# Substitutions in a nanobody designed against an Aeromonas DUF6950 protein

Target, a DUF6950 family protein from Aeromonas (possibly one domain of it): MEELTKSKLTLYTEALQTAIDNASTTNQYRMFAALYDAVYGTNDLQKMGVKPSTCLKALQRLGFNNLMEYVQSKAIQEIPAVACTIGDVLIIPDKEHDDIAICLGTSFLLIDDAADVSAVHQLNILDFTEDVKAFRIA

Starting nanobody binder, numbered sequentially along the chain: QVQLQESGGGLVQAGGSLRLSCAASGSISGILLMGWYRQAPGKEREFVAAILSSGSTYYADSVKGRFTISRDNAKNTVYLQMNSLKPEDTAVYYCAVSIASEGLYEYWGQGTQVTVSS

The two are predicted to dock like this:
């Protein structure tokens, strides 16, 4: 029984719903790995640790220095942060653990490792420095 | 298509309360976020409050402790309870929803006026 296969966009919209539903019980590493696995049928979440520190070590064993490099390796397109649209992912560099945000239109869902709290922010309250990068995943 | 209808605005004395409602209709499966924004004359639109599909709520610092966002999933309606209103809360209040369904979309209501007199 193989009559229909969901499009990448449909898989991505479903994965976004799941990521938002789980945002308060995950970290930026596991959230992105789960999102990517849901769209592309990979098994990256199984390779992650449970805590941000062990997730980062897992990425480093795989050859990535940080979350930014990992997401960059998986994205289909890097785009200017000011040009992101709903569904795009922003990576905000941090010296210990990069932060991730999902664009929801005028608002963003941010995971800040220091507070371990997901938060909604207006687009204009995110600092779009040269260091912040946006990525299209699907 | 999604249609949003705000209601509950009006004129109120400082210290008073109002409750805003926003009913969503049309192709409304897959709502990620429902939120309230406001725009005072001569100012940029600003975030007020949001509720995510997870049920998590978020508030601008200027309204924390005074405003409460809630949602009735059966009616696809979001509410904003506004207590201890101040003249600074005077604005047009807009409902917005973000949807993941056959695509990724943001929809806005037409706005409802809230006026808080001194």
């Amino acid at each position: 029984m193989e009559e229909l296969t969901k499009s990448k966009l449909t898989l991505y919209t479903e994965a976004l719903q799941t990521a938002i539903d789980n945002a308060s019980t995950t970290n930026q590493y596991r959230m992105f790995a789960a999102l990517y696995d849901a769209v592309y049928g990979t098994n990256d979440l199984q390779k992650m640790g449970v805590k941000p520190s062990t997730c980062l070590k897992a990425l480093q064993r795989l050859g990535f220095n940080n979350l930014m490099e990992y997401v960059q390796s998986k994205a289909i397109q890097e785009i200017p942060a000011v040009a992101c649209t709903i569904g795009d992912v922003l990576i905000i560099p941090d010296k210990e653990h990069d932060d991730i945000a999902i664009c929801l239109g005028t608002s963003f869902l941010l995971i800040d490792d220091a507070a371990d709290v997901s938060a909604v922010h207006q687009l204009n309250i995110l600092d779009f420095t040269e260091d912040v990068k946006a990525f299209r995943i699907a | 298509q999604v249609q949003l209808q705000e209601s509950g605005g009006g004129l109120v004395q400082a210290g008073g309360s109002l409750r805003l409602s926003c009913a969503a209709s049309g192709s409304i499966s897959g709502i990620l976020l429902m939120g309230w924004y406001r725009q005072a004359p001569g100012k940029e639109r600003e975030f007020v409050a949001a509720i995510l599909s997870s049920g998590s709520t978020y508030y601008a610092d200027s309204v924390k402790g005074r405003f409460t966002i809630s949602r009735d999933n059966a009616k696809n309606t979001v509410y904003l309870q506004m207590n201890s209103l101040k003249p600074e809360d005077t604005a047009v209040y807009y409902c917005a929803v973000s949807i993941a369904s056959e695509g990724l979309y943001e929809y806005w209501g037409q706005g409802t006026q809230v006026t808080v007199s001194s």

All structures and binding changes here were computed from predicted interfaces, and none was measured.

1. In silico, the L104->W variant's affinity declined relative to the starting design. The binder's L104, in CDR3, had packed against target T13, L16 and I86. Tryptophan kept I86, reached L9, Y12 and G87, and hydrogen-bonded to T13, but lost L16. Despite its wider reach, the ring apparently suited this largely nonpolar patch less well than leucine.

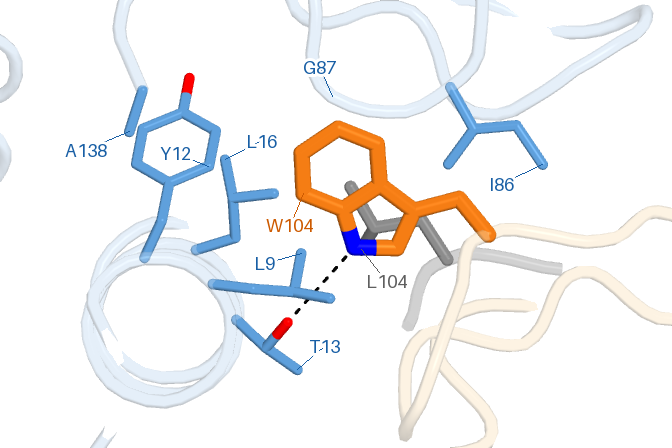
L104->W near target L9, Y12, T13, L16 and I86, with the old side chain gray, the new one orange and target residues blue. Dashes in these pictures mark polar contacts in a single prediction; the text goes by what most predictions agree on, which may be fewer bonds.

2. As for L32->T + S54->K, the binder was predicted to bind far worse. Its L32, in CDR1, had rested on target Q17 and I20, while S54, in CDR2, only grazed I20 and D21. The variant could not be placed reliably on the target. Threonine offers less nonpolar surface than leucine, and lysine adds length and charge, but their effects could not be separated.

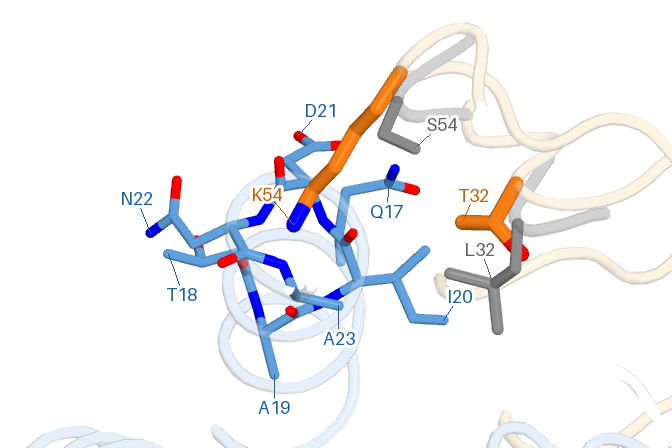
L32->T + S54->K overlaid on the earlier pose, near target Q17, I20 and D21.

3. The L32->I substitution sharply lowered predicted affinity. Leucine's fit against target Q17 and I20 gave way to an uncertain binding mode. Isoleucine is equally large and similarly hydrophobic but branches closer to the backbone, which suggested that this position depended on side-chain shape.

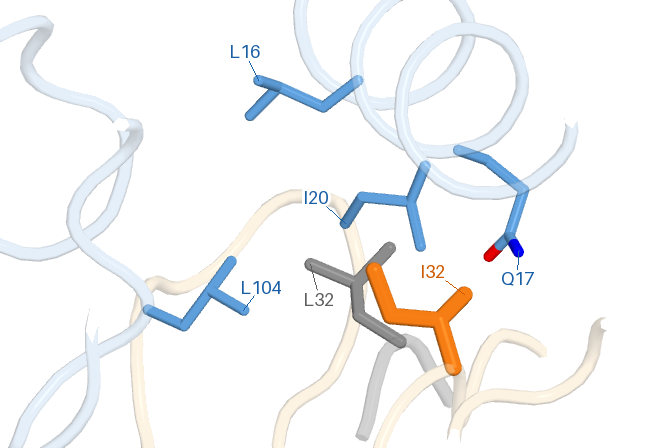
L32->I superimposed on the earlier pose, beside target L16, Q17 and I20.

4. S53->A + Y58->Q was a predicted regression from the incumbent, still the starting design. In CDR2, S53 had hydrogen-bonded to target Q17 and D21; alanine, lacking the hydroxyl, made no lasting contact. The binder's Y58 had covered target S118, A119 and V120 and bonded to the S118 backbone. Glutamine bonded to the A119 backbone instead and left V120.

Elsewhere in the binder, F47 exchanged target V120 for H121, A50 also lost V120, and S98 lost its bond to the target L104 backbone. Reduced cover of the hydrophobic V120 may have contributed to the decline.

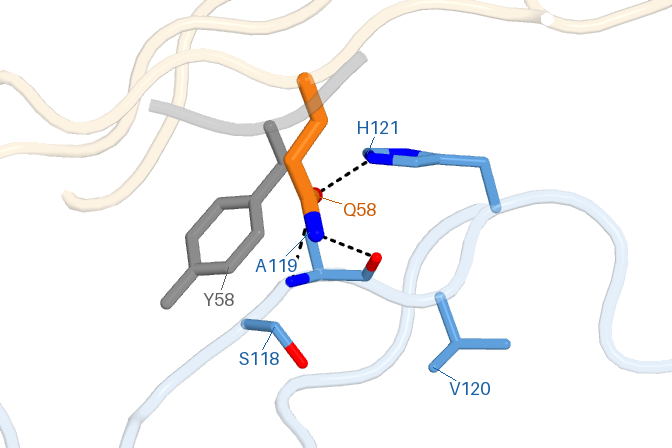
Y58->Q beside target S118, A119, V120 and H121.

5. Computed affinity for L52->Q + A100->G fell far below the incumbent's. The binder's L52 (CDR2) had lain against target I20, and A100 (CDR3) against T13. No dependable pose emerged for the variant. A polar amide facing I20 or the loss of alanine's methyl group, which also makes the loop more flexible, could have been responsible.

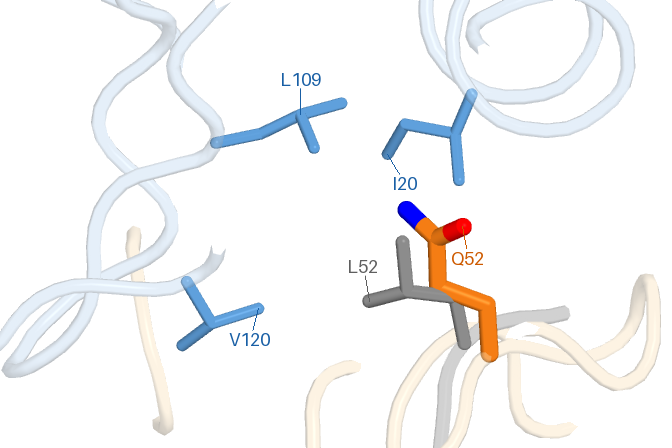
L52->Q placed on the earlier pose, near target I20, L109 and V120.

6. With E106->Q, modelled binding ended up much weaker. This CDR3 glutamate had packed on target G105 and T106 and hydrogen-bonded to both the backbone and side chain of T106. The variant's position on the target was unresolved. Glutamine preserves the shape but removes the charge and replaces an accepting oxygen with a donor group, so the loop probably needed the carboxylate.

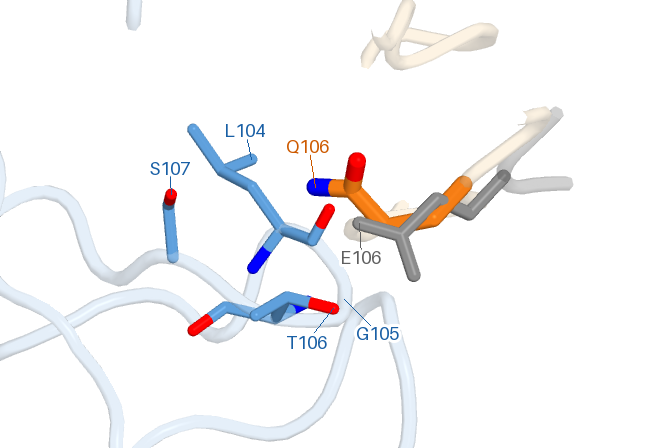
E106->Q overlaid on the earlier pose, beside target L104 through S107.

7. S98->T raised predicted affinity, and the variant became the incumbent. Like serine, threonine at this CDR3 position packed on target L104 and hydrogen-bonded to its backbone. The unchanged contacts did not explain the gain, although the added methyl group may have fitted more snugly against the leucine or steadied the binder's loop.

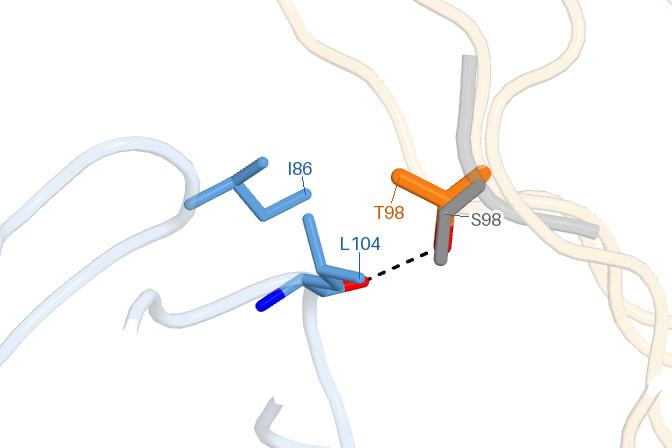
S98->T near target I86 and L104.

8. L32->Y + S53->Q marked a large computed regression from the new incumbent. There, binder L32 lay on target Q17 and I20, and S53 bonded to Q17 alone. The variant had no reliable placement. Both replacements were larger and may have crowded the target helix, in keeping with the sensitivity to shape already seen at position 32.

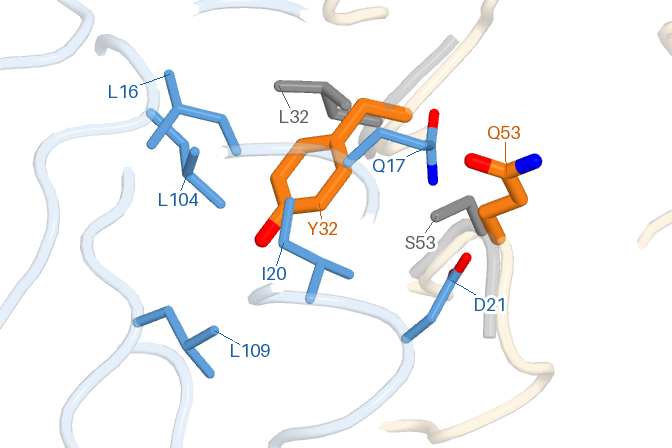
L32->Y + S53->Q laid onto the earlier pose, near target L16, Q17, I20 and D21.

9. In the model, affinity dropped steeply with L32->P + S101->P. The binder's L32 had packed on target Q17 and I20, whereas S101, in CDR3, only brushed T13. No clear binding mode remained. Proline restricts the backbone and removes its amide hydrogen, so either loop could have been distorted, beyond the loss of leucine's packing.

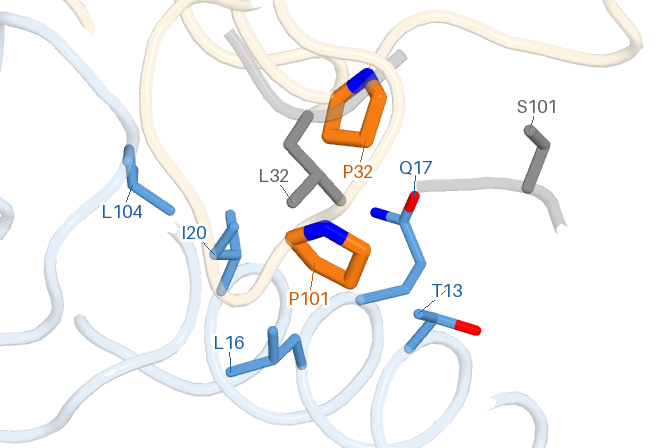
L32->P + S101->P superimposed on the earlier pose, near target T13, Q17 and I20.

10. As for L33->M + L104->W, the binder was expected to bind far worse. Methionine in CDR1 retained L33's contact with target L104. The binder's W104 kept target T13, L16 and I86 and added L9, Y12 and G87, while its S53 lost the bond to Q17. A broader footprint again failed to help. The drop exceeded that in variant 1, but the parent also differed, so methionine's share was uncertain.

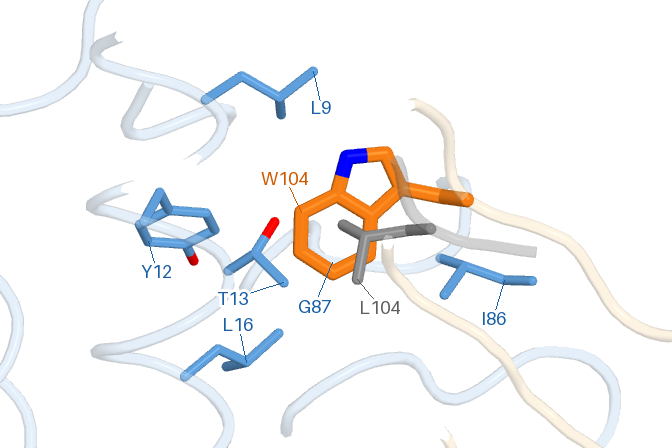
L104->W among target L9, Y12, T13, L16, I86 and G87.

11. L104->Y lowered the binder's predicted affinity. Tyrosine retained leucine's contacts with target L16 and I86, added L9, and replaced packing on T13 with a hydrogen bond. Together with the tryptophan variants, this suggested that the patch preferred a compact aliphatic side chain to a rigid aromatic one.

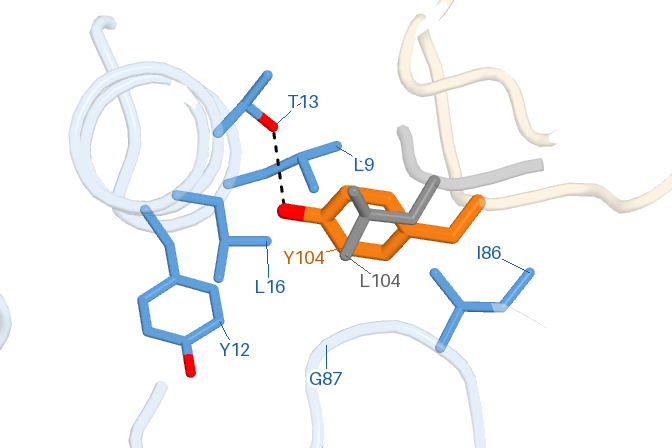
L104->Y near target L9, T13, L16 and I86.

12. Y58->Q + A100->L was a modelled step down from the incumbent, and the binder adopted a different pose. Position 58 left target S118, A119 and V120 to pack on S7 and L9 and bond to the K8 and L9 backbones. Position 100 moved from target T13 to I86 and L104. Either losing the ring or enlarging the alanine could have disfavored the original arrangement.

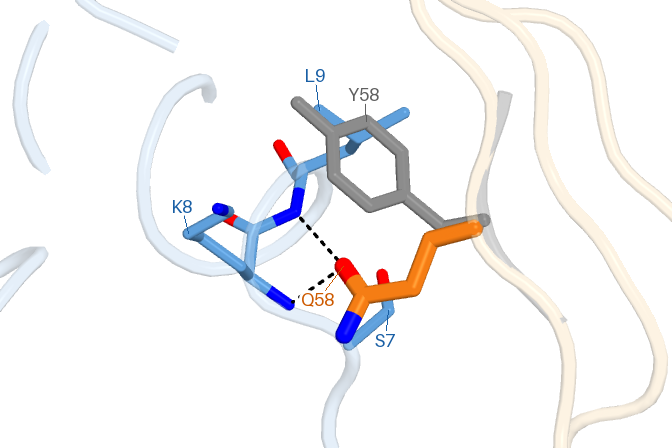
Y58->Q near target S7, K8 and L9, with the old binder laid onto the new pose.

13. In silico, the S53->T + E102->M variant's affinity declined greatly. Threonine lost serine's hydrogen bond to target Q17 and only skimmed Q17 and D21. In CDR3, E102 had grazed target L9, and methionine found no steady partner. These small contact changes did not readily explain so large a drop; branching at 53 or loss of charge at 102 may have mattered.

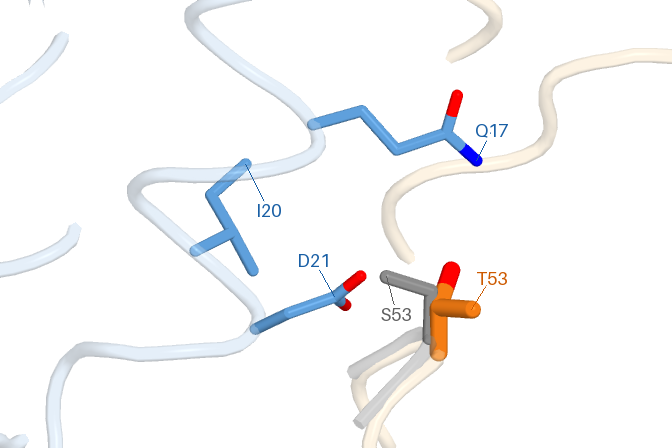
S53->T beside target Q17, I20 and D21.

14. With Y58->N + S101->L, predicted binding ended up far poorer. The binder's Y58 had spanned target S118, A119 and V120, and S101 had lightly touched T13. The variant could not be positioned with confidence. Asparagine, like glutamine, lacks a broad ring to cover V120, although leucine's bulk at 101 was an equally possible cause.

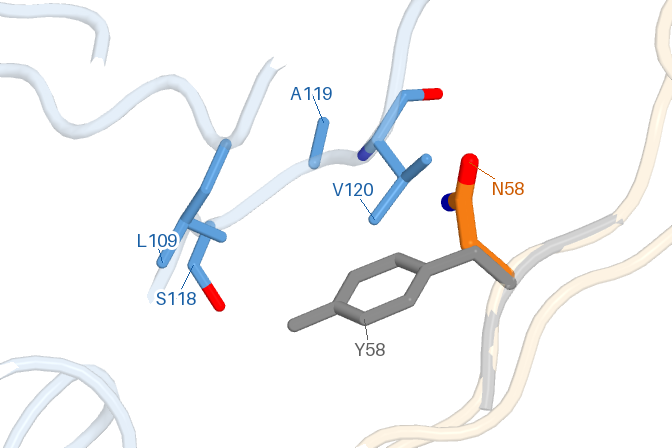
Y58->N overlaid on the earlier pose, near target S118, A119 and V120.

15. S54->F + S101->P reduced computed affinity substantially. Where binder S54 had grazed target I20 and D21, phenylalanine packed on D21. The backbone of P101 hydrogen-bonded to target T13, which serine had only brushed, and binder S53 lost its bond to Q17. A hydrophobic ring against a charged aspartate may have been costly, as may a stiffened CDR3.

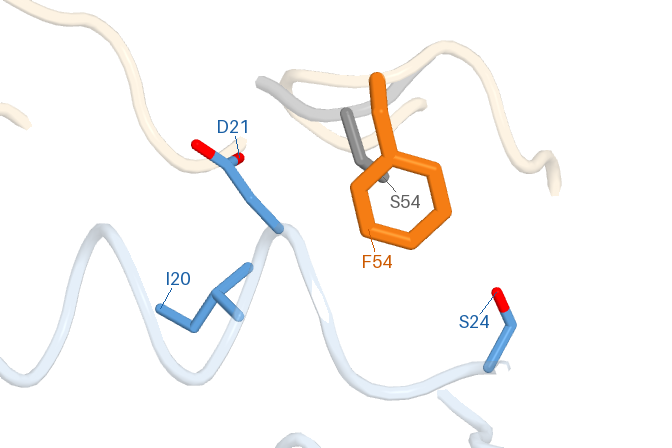
S54->F near target I20, D21 and S24.

16. G30->A + E102->D was a predicted improvement on the incumbent and replaced it. Alanine in CDR1 only skirted target Q17, as glycine had. Aspartate kept the negative charge and the faint contact with target L9, and also grazed T10. Elsewhere, binder L52 gained packing on target V120 and Y58 recovered its bond to the S118 backbone, while S53 lost its bond to Q17. The benefit may have come indirectly through loop positioning, and neither substitution could be credited alone.

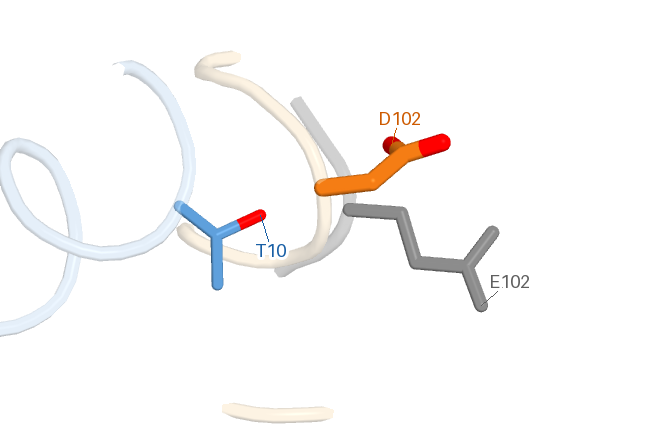
E102->D beside target T10.

The best design overall carried G30->A + S98->T + E102->D. It was predicted to bind better than the starting design, and its interface was modelled with moderate confidence.

Final sequence: QVQLQESGGGLVQAGGSLRLSCAASGSISAILLMGWYRQAPGKEREFVAAILSSGSTYYADSVKGRFTISRDNAKNTVYLQMNSLKPEDTAVYYCAVTIASDGLYEYWGQGTQVTVSS

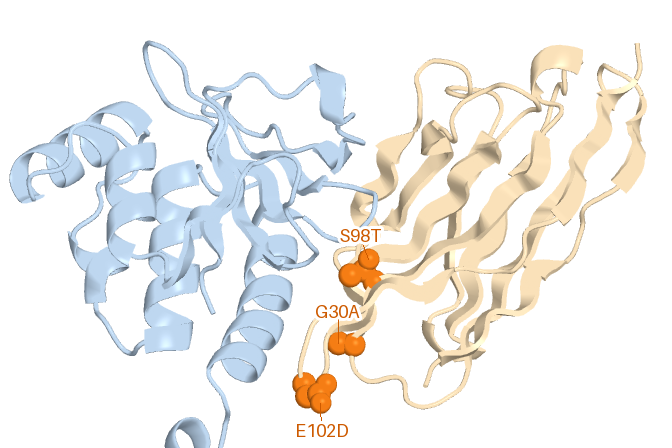
The final complex, with the target pale blue, the binder pale orange and side chains that differ from the start as orange spheres.

Against the target helix, the predictions favored compact nonpolar side chains on the binder: L32 on Q17 and I20, L52 on I20 and V120, A100 on T13, and L104 on T13, L16 and nearby I86. At target L104 through T106, they favored T98, which combined packing with a backbone hydrogen bond, and the carboxylate of E106. Target S118 through V120 appeared to suit the ring of Y58. Binder L33 and framework residues Y37, F47 and W108 completed the interface, though none was varied alone.

The clearest changes to avoid in the binder, according to the model, were isoleucine at 32, aromatics at 104 and glutamine at 106. Evidence from paired substitutions also favored keeping serine at 53, 54 and 101, tyrosine at 58 and an acidic residue at 102. Extra contacts from bulkier residues did not improve predicted binding; the gains came from small substitutions that preserved the existing fit.